Student: The target is a 2Fe-2S ferredoxin-type domain-containing protein from a Gammaproteobacteria bacterium.

Target sequence: MDGTFTVRLRKSGQTVEVGPDESILTALNRIGVHHPSSCWGGMCGVCLARVASGDPDHRDFILNERERQSKLIVLCCSRSLSPVLELDL

Starting nanobody, numbered sequentially: EVQLLESGGGLVQPGGSLRLSCAASGRNFRIYIMAWFRQAPGKERELVSEIYDDGSTDYADSVKGRFTISRDNSKNTLYLQMNSLKPEDTAVYYCNAIIEYEGRIRNYWGQGTLVTVSS

Folding the sequences together gives this model.
């Protein structure tokens, strides 16, 4: 069962709670933070962000292990193992 | 209730040094992230530096090598040592923290402390 976690945007200091029934991307859009999403699904195929701190719960089938170790996360499907996940946005 | 209180601001000459403090008061809370932000007149608030749970730190490019962030976990106090100060560092400096209190994780901000760097 997925829990709620908090996302903090490093550059602005804004925060948002991400509920169990929504993606990080949806939560960001809800508070007016629009991440470029034109590459979702098919091309590059997702909205990527850099993790500044926290422990991502990767649920994508796009990033390889090296890309995940480089602190990248797929916002439309991945979540957090830590209570707070900080993104370099 | 958890509160953040900054102190240590003031007037200082270019090339001088200043040390800011931010004390987190309260009990039965846990701090995940602490940071310093600053806001100069007419500008957007910007991240200066932050320190994570594991003690690692990050700095804005404009302050690297001049500013040092640290924290004293026994006192729940965040510090910013500012050396080689420039007029461009003039701003209100804000303490920021992500804190769990009473089962909820929230974003806390201090009231700010003014730093003026002028001849």
């Amino acid at each position: 069962m997925d829990g709620t976690f908090t996302v903090r945007l490093r550059k602005s200091g804004q925060t948002v709670e991400v509920g169990p029934d929504e993606s990080i991307l949806t939560a960001l859009n809800r508070i007016g933070v629009h991440h470029p999403s034109s590459c979702w699904g098919g091309m590059c195929g997702v909205c990527l962000a850099r993790v500044a701190s926290g422990d991502p719960d990767h649920r994508d089938f796009i990033l390889n292990e090296r890309e995940r170790q480089s602190k990248l996360i797929v916002l439309c499907c991945s979540r957090s193992l830590s209570p707070v996940l900080e993104l370099d946005l | 209730e958890v509160q953040l209180l900054e102190s240590g601001g003031g007037l200082v000459q270019p090339g001088g040094s200043l040390r800011l403090s931010c004390a987190a008061s309260g009990r039965n809370f846990r701090i995940y992230i602490m940071a310093w932000f600053r806001q100069a007149p007419g500008k957007e608030r910007e991240l200066v530096s932050e320190i994570y749970d594991d003690g690692s730190t990050d700095y804005a490019d404009s302050v690297k090598g001049r500013f040092t962030i640290s924290r004293d976990n026994s006192k729940n106090t965040l510090y910013l040592q500012m050396n080689s100060l420039k007029p461009e560092d003039t701003a209100v400096y804000y303490c920021n923290a992500i804190i769990e209190y009473e089962g909820r994780i929230r974003n806390y901000w201090g009231q700010g402390t003014l730093v003026t760097v002028s001849s």

All structures and binding effects here are computed, not measured. What does D53E/I98N/E102R do?

Tutor: Predicted affinity decreases sharply. Binder Ile98 in CDR3 packs against target Arg8 and Val84, while the other two positions have no steady contact. Losing that nonpolar packing may hurt, but the mutant cannot be placed reliably, so its contacts are unknown.

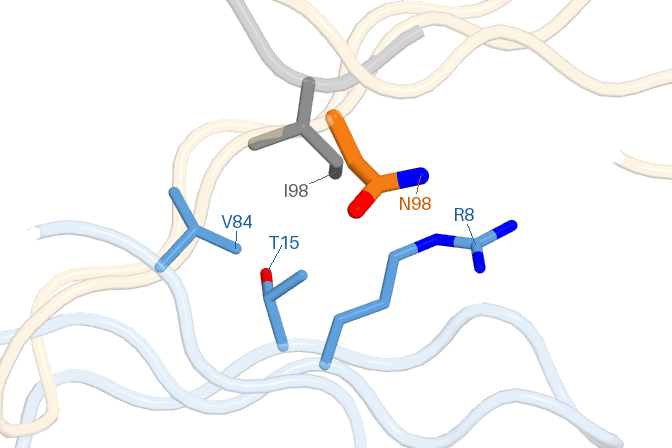
I98N overlaid on the template pose near target Arg8 and Val84, with old side chains gray, new ones orange and target residues blue. Only one of the repeated predictions is pictured each time, with dashes for its possible hydrogen bonds; the description keeps to bonds found in a majority of the models.

Student: And I33L/Y52P/I105E?

Tutor: It is predicted to be very damaging, with no dependable pose. In the template, binder Ile33 touches target Arg8 and Glu86, and Tyr52 touches target Ser53. Binder Ile105 rests on target Thr6, Pro83 and Val84, a largely nonpolar patch that probably suits a charge poorly.

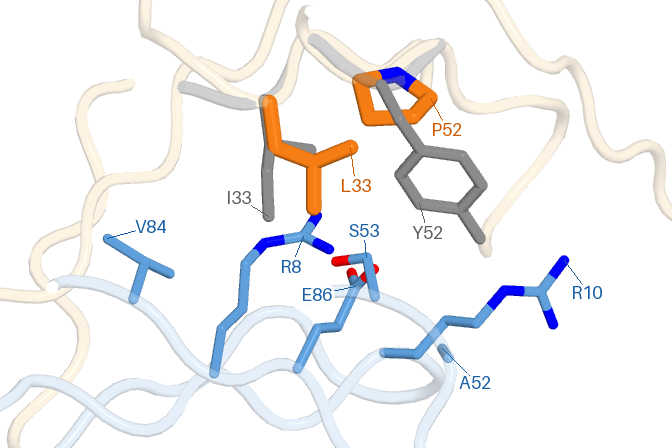
I33L and Y52P overlaid near target Arg8, Ser53 and Glu86.

Student: What about Y32S/I33F/N107S?

Tutor: Computed binding goes down, and the placement is uncertain. Binder Tyr32 in CDR1 covers target Pro83 and Val84, while binder Asn107 hydrogen-bonds to the backbone of target Gly13. Serines may fall short of both sites, and phenylalanine may crowd Ile33's space.

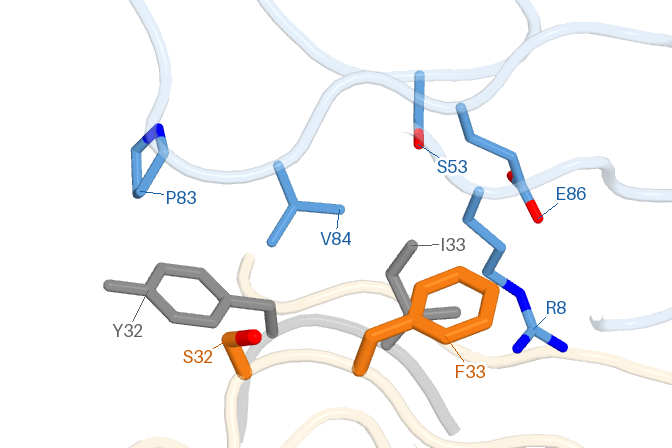
I33F and Y32S beside target Arg8, Pro83, Val84 and Glu86.

Student: How does Y32A/E50L/Y59L fare?

Tutor: It is predicted to bind more weakly, without a clear pose. Binder Glu50 in CDR2 forms salt bridges with target Arg8 and Arg10, which leucine cannot do. The binder also loses its ring at 32, while Tyr59 only grazes target Arg10.

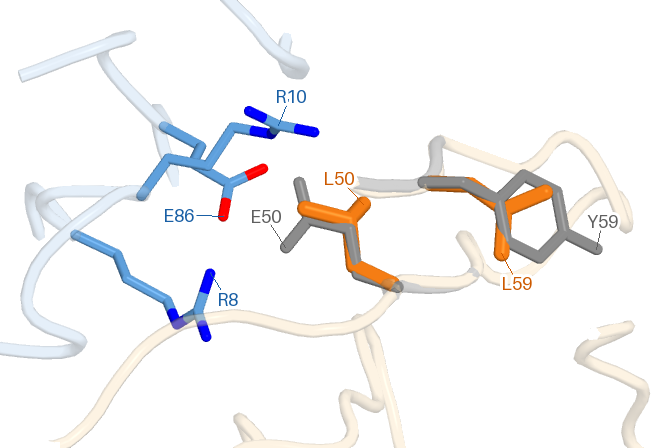
E50L and Y59L overlaid near target Arg8, Arg10 and Glu86.

Student: What happens with I33L/I98Y?

Tutor: The modelled interface deteriorates badly, leaving no trustworthy arrangement. Both binder isoleucines pack against target Arg8, so a different branching pattern and a bulky ring may disturb the fit around it.

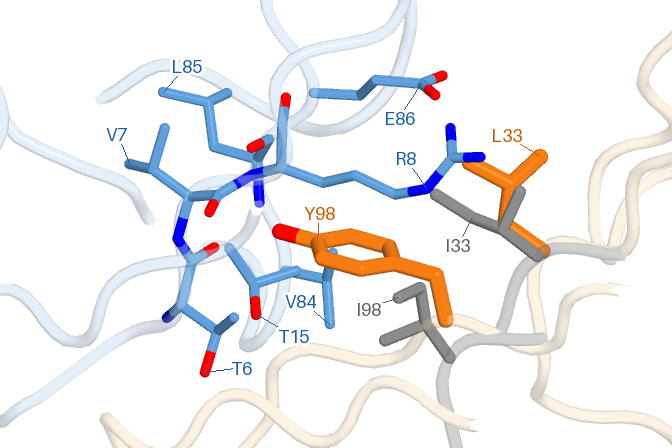
I98Y and I33L overlaid near target Arg8, Val84 and Glu86.

Student: And D53E/I98L/E102R?

Tutor: Predicted affinity decreases, though less than in the first design, which differs only at binder position 98. In this background leucine may preserve more of isoleucine's packing than asparagine does, but neither pose is reliable.

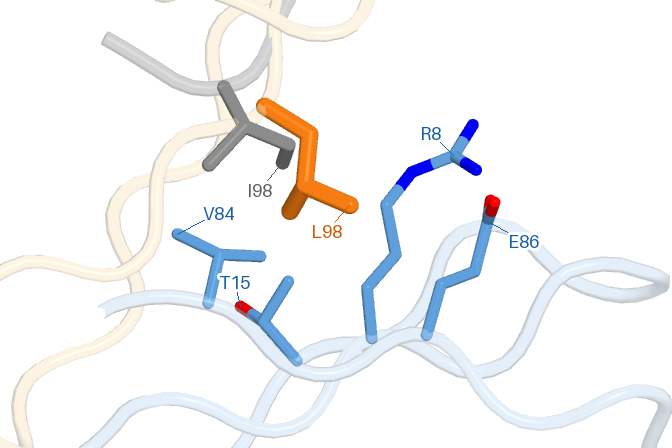
I98L overlaid near target Arg8 and Val84.

Student: What comes of Y52D/N96Y/I105H?

Tutor: Computed binding drops steeply, and the pose is unresolved. Binder Asn96 hydrogen-bonds to target Arg8, a bond the larger tyrosine may not reproduce. Binder Tyr52 and Ile105 also give way to more polar side chains, so the cause is unclear.

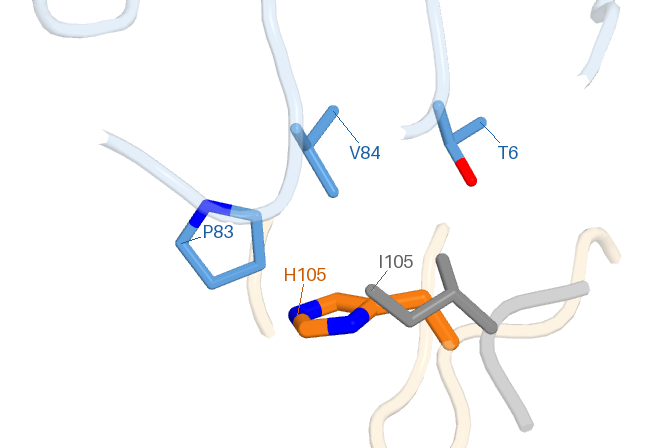
I105H overlaid near target Thr6, Pro83 and Val84.

Student: How about E50F/Y52F/Y59F?

Tutor: This is predicted to be damaging, with an uncertain binding mode. The binder's two tyrosines lose only hydroxyls, but position 50 loses the charge that pairs with the target arginines, plausibly the larger cost.

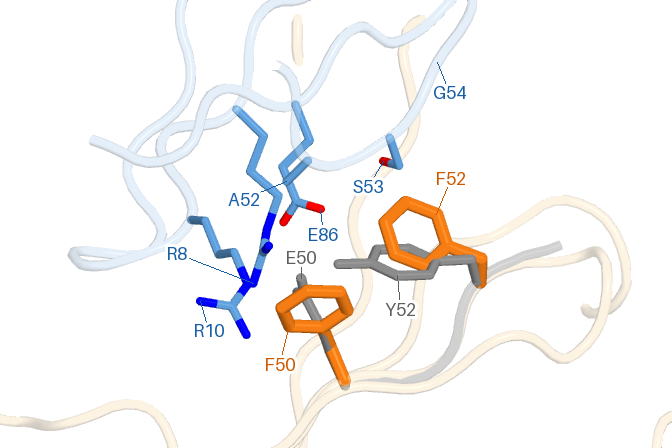
Y52F and E50F overlaid near target Arg8, Arg10 and Ser53.

Student: What does Y32H/S56R/I98N give?

Tutor: It is predicted to bind much more tightly and becomes the template. Binder His32 keeps the packing on target Pro83 and Val84, Asn98 trades packing for a hydrogen bond to target Arg8, and Arg56 newly brushes target Ala52 and Ser53.

Elsewhere, binder Arg104 gains a salt bridge to target Glu17. Binder Phe37 and Glu50 lose their contacts with target Arg8, and Asp58 stops packing on target Arg10. Since I98N also appears in the first design, its effect likely depends on the accompanying mutations.

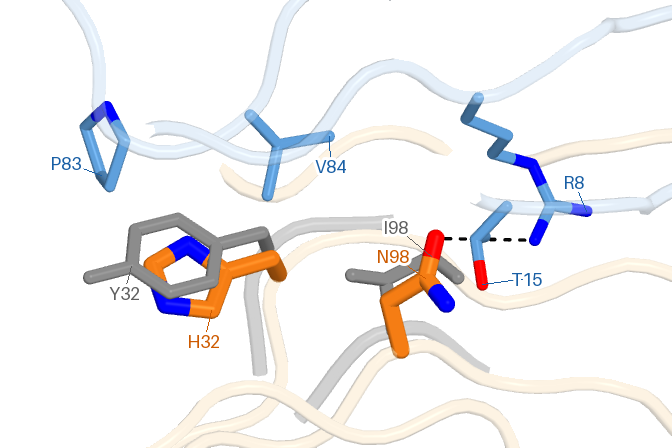
I98N and Y32H beside target Arg8, Pro83 and Val84.

Student: And Y52T/Y101E/E102R?

Tutor: The modelled interface improves, so these mutations are carried forward. Binder Tyr52 packs on target Ser53 and, in the template, hydrogen-bonds to target Glu86, whereas threonine only skims Ser53. Binder positions 101 and 102 make no steady contact before or after. The contacts do not explain the gain.

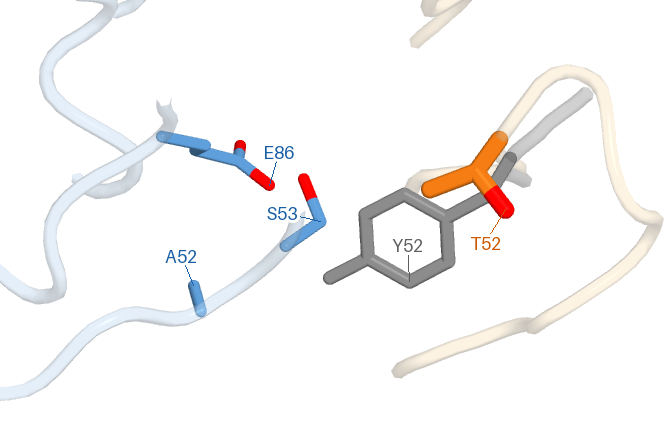
Y52T beside target Ala52, Ser53 and Glu86.

Student: What about I31T/M34Q?

Tutor: It is predicted to be advantageous, and the template takes both mutations. Neither CDR1 position touches the target steadily, before or after, but binder Thr52 now packs against target Ser53. An indirect effect on loop shape is possible.

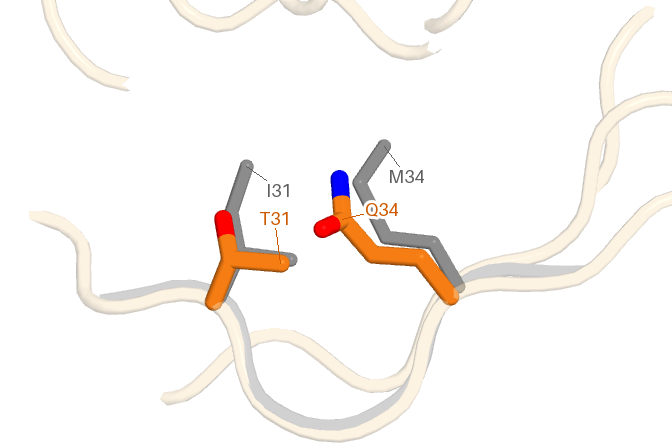
I31T and M34Q, with no target residue close enough to draw.

Student: How does E50D/R56K/N98R compare?

Tutor: Predicted affinity falls sharply, with no settled pose. Binder Arg98 would put a positive charge beside target Arg8, where asparagine offers a hydrogen bond. The shorter Asp50 may struggle to reach target Arg10, and Lys56 may lose the hydrogen bond Arg56 now makes to the backbone of target Ala52.

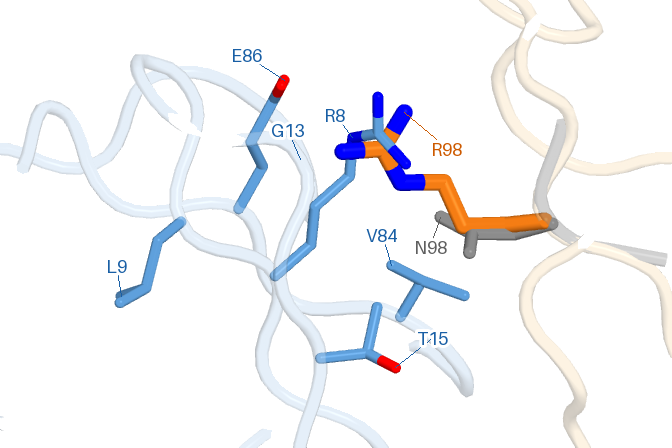
N98R overlaid near target Arg8, Thr15 and Val84.

Student: And H32L/T52V/D58G?

Tutor: The modelled interface deteriorates greatly, and the binder shifts. Its Leu32 only grazes target Val84, where histidine also covers Pro83, and Gly58 gives up the salt bridge to target Arg10. Binder Val52 still packs on target Ser53, but the bonds from binder Arg56 and Arg104 disappear, so the loss seems spread across the interface.

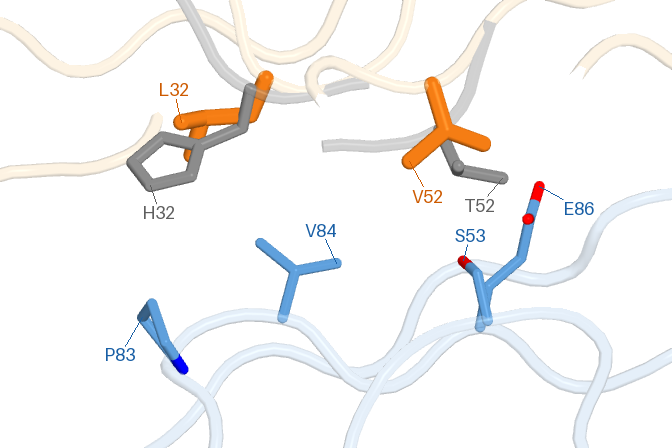
T52V and H32L beside target Ser53, Pro83 and Val84.

Student: What does N96D/R104Q/N107F do?

Tutor: It is predicted to bind far more weakly and cannot be positioned with confidence. Binder Asp96 could in principle pair with target Arg8. However, Gln104 cannot form the salt bridge to target Glu17, and Phe107's side chain cannot hydrogen-bond to target Gly13.

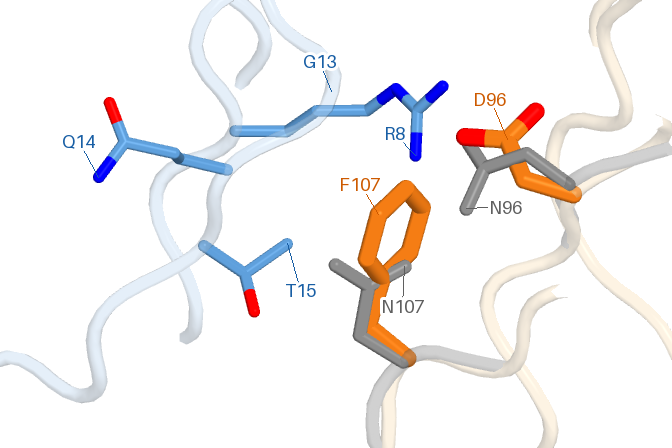
N107F and N96D overlaid near target Arg8, Gly13 and Thr15.

Student: How about T52D/N98D?

Tutor: Computed binding goes down heavily, and the pose is doubtful. Binder Thr52 packs on target Ser53, and Asn98 bonds to target Arg8. Although aspartate might seem to suit arginine, two new acids near binder Glu50 and target Glu86 may bring repulsion and be costly to bury.

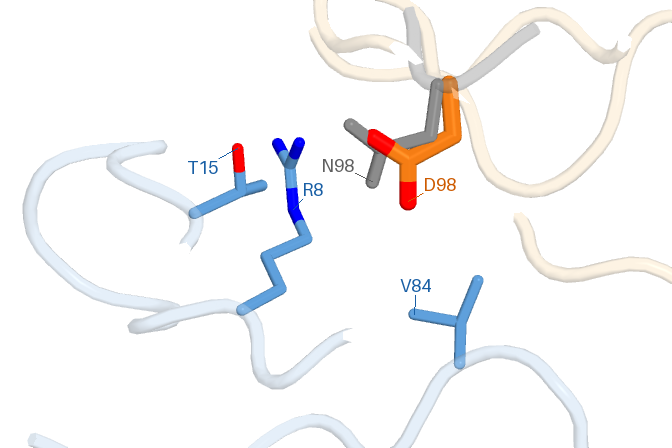
N98D overlaid near target Arg8, Thr15 and Val84.

Student: And I33K/E50L/R104Y?

Tutor: It is predicted to be severely damaging, with no credible placement. Binder Lys33 would bring a positive charge to the packing site by target Arg8. The other mutations remove the charges that pair with target Arg10 and Glu17.

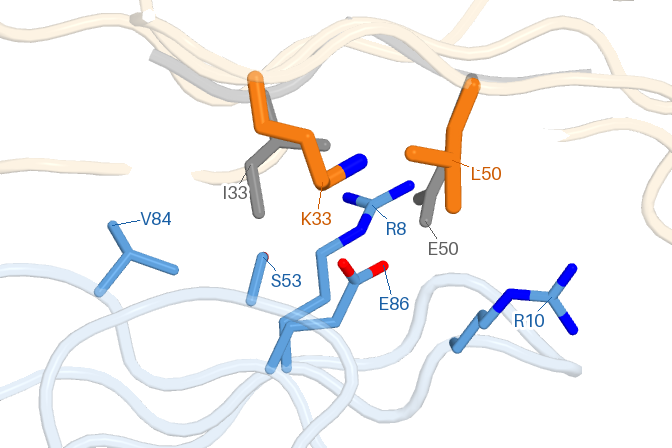
I33K and E50L overlaid near target Arg8, Arg10 and Glu86.

Student: Which design is best overall?

Tutor: The template carrying I31T/Y32H/M34Q/Y52T/S56R/I98N/Y101E/E102R. It is predicted to bind much more tightly than the start, with a confidently modelled interface.

Final sequence: EVQLLESGGGLVQPGGSLRLSCAASGRNFRTHIQAWFRQAPGKERELVSEITDDGRTDYADSVKGRFTISRDNSKNTLYLQMNSLKPEDTAVYYCNANIEERGRIRNYWGQGTLVTVSS

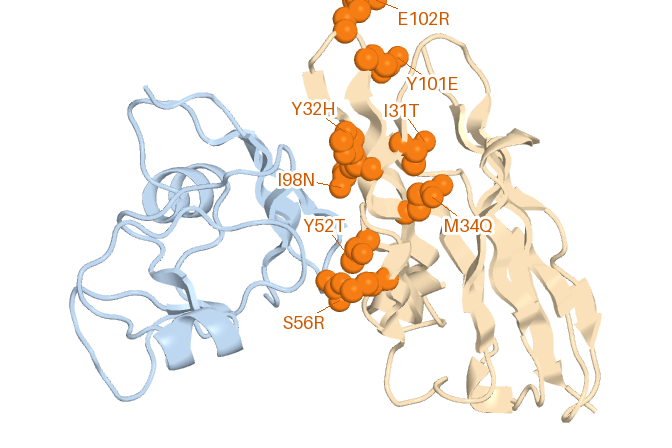
The final complex, with the target pale blue, the binder pale orange and mutated side chains as orange spheres.

Student: What does this target want from a binder?

Tutor: The predictions favor neutral hydrogen-bond partners for target Arg8, supplied by binder Asn96 and Asn98, with Ile33 packed alongside. They favor acids at binder 50 and 58 for target Arg10, and arginine at binder 104 for target Glu17.

Target Pro83 and Val84 suit a ring such as binder His32, together with the nonpolar Ile105. Binder Arg56 and Asn107 bond to the target backbone at Ala52 and Gly13, while Thr52 meets target Ser53. Framework Phe37, Leu47 and Trp109 cover the target's stretch from Arg10 to Gly13.

The predictions argue against removing those salt bridges, adding charge or bulk around target Arg8, or making binder 105 polar. Since every design changes several residues, these preferences remain inferences.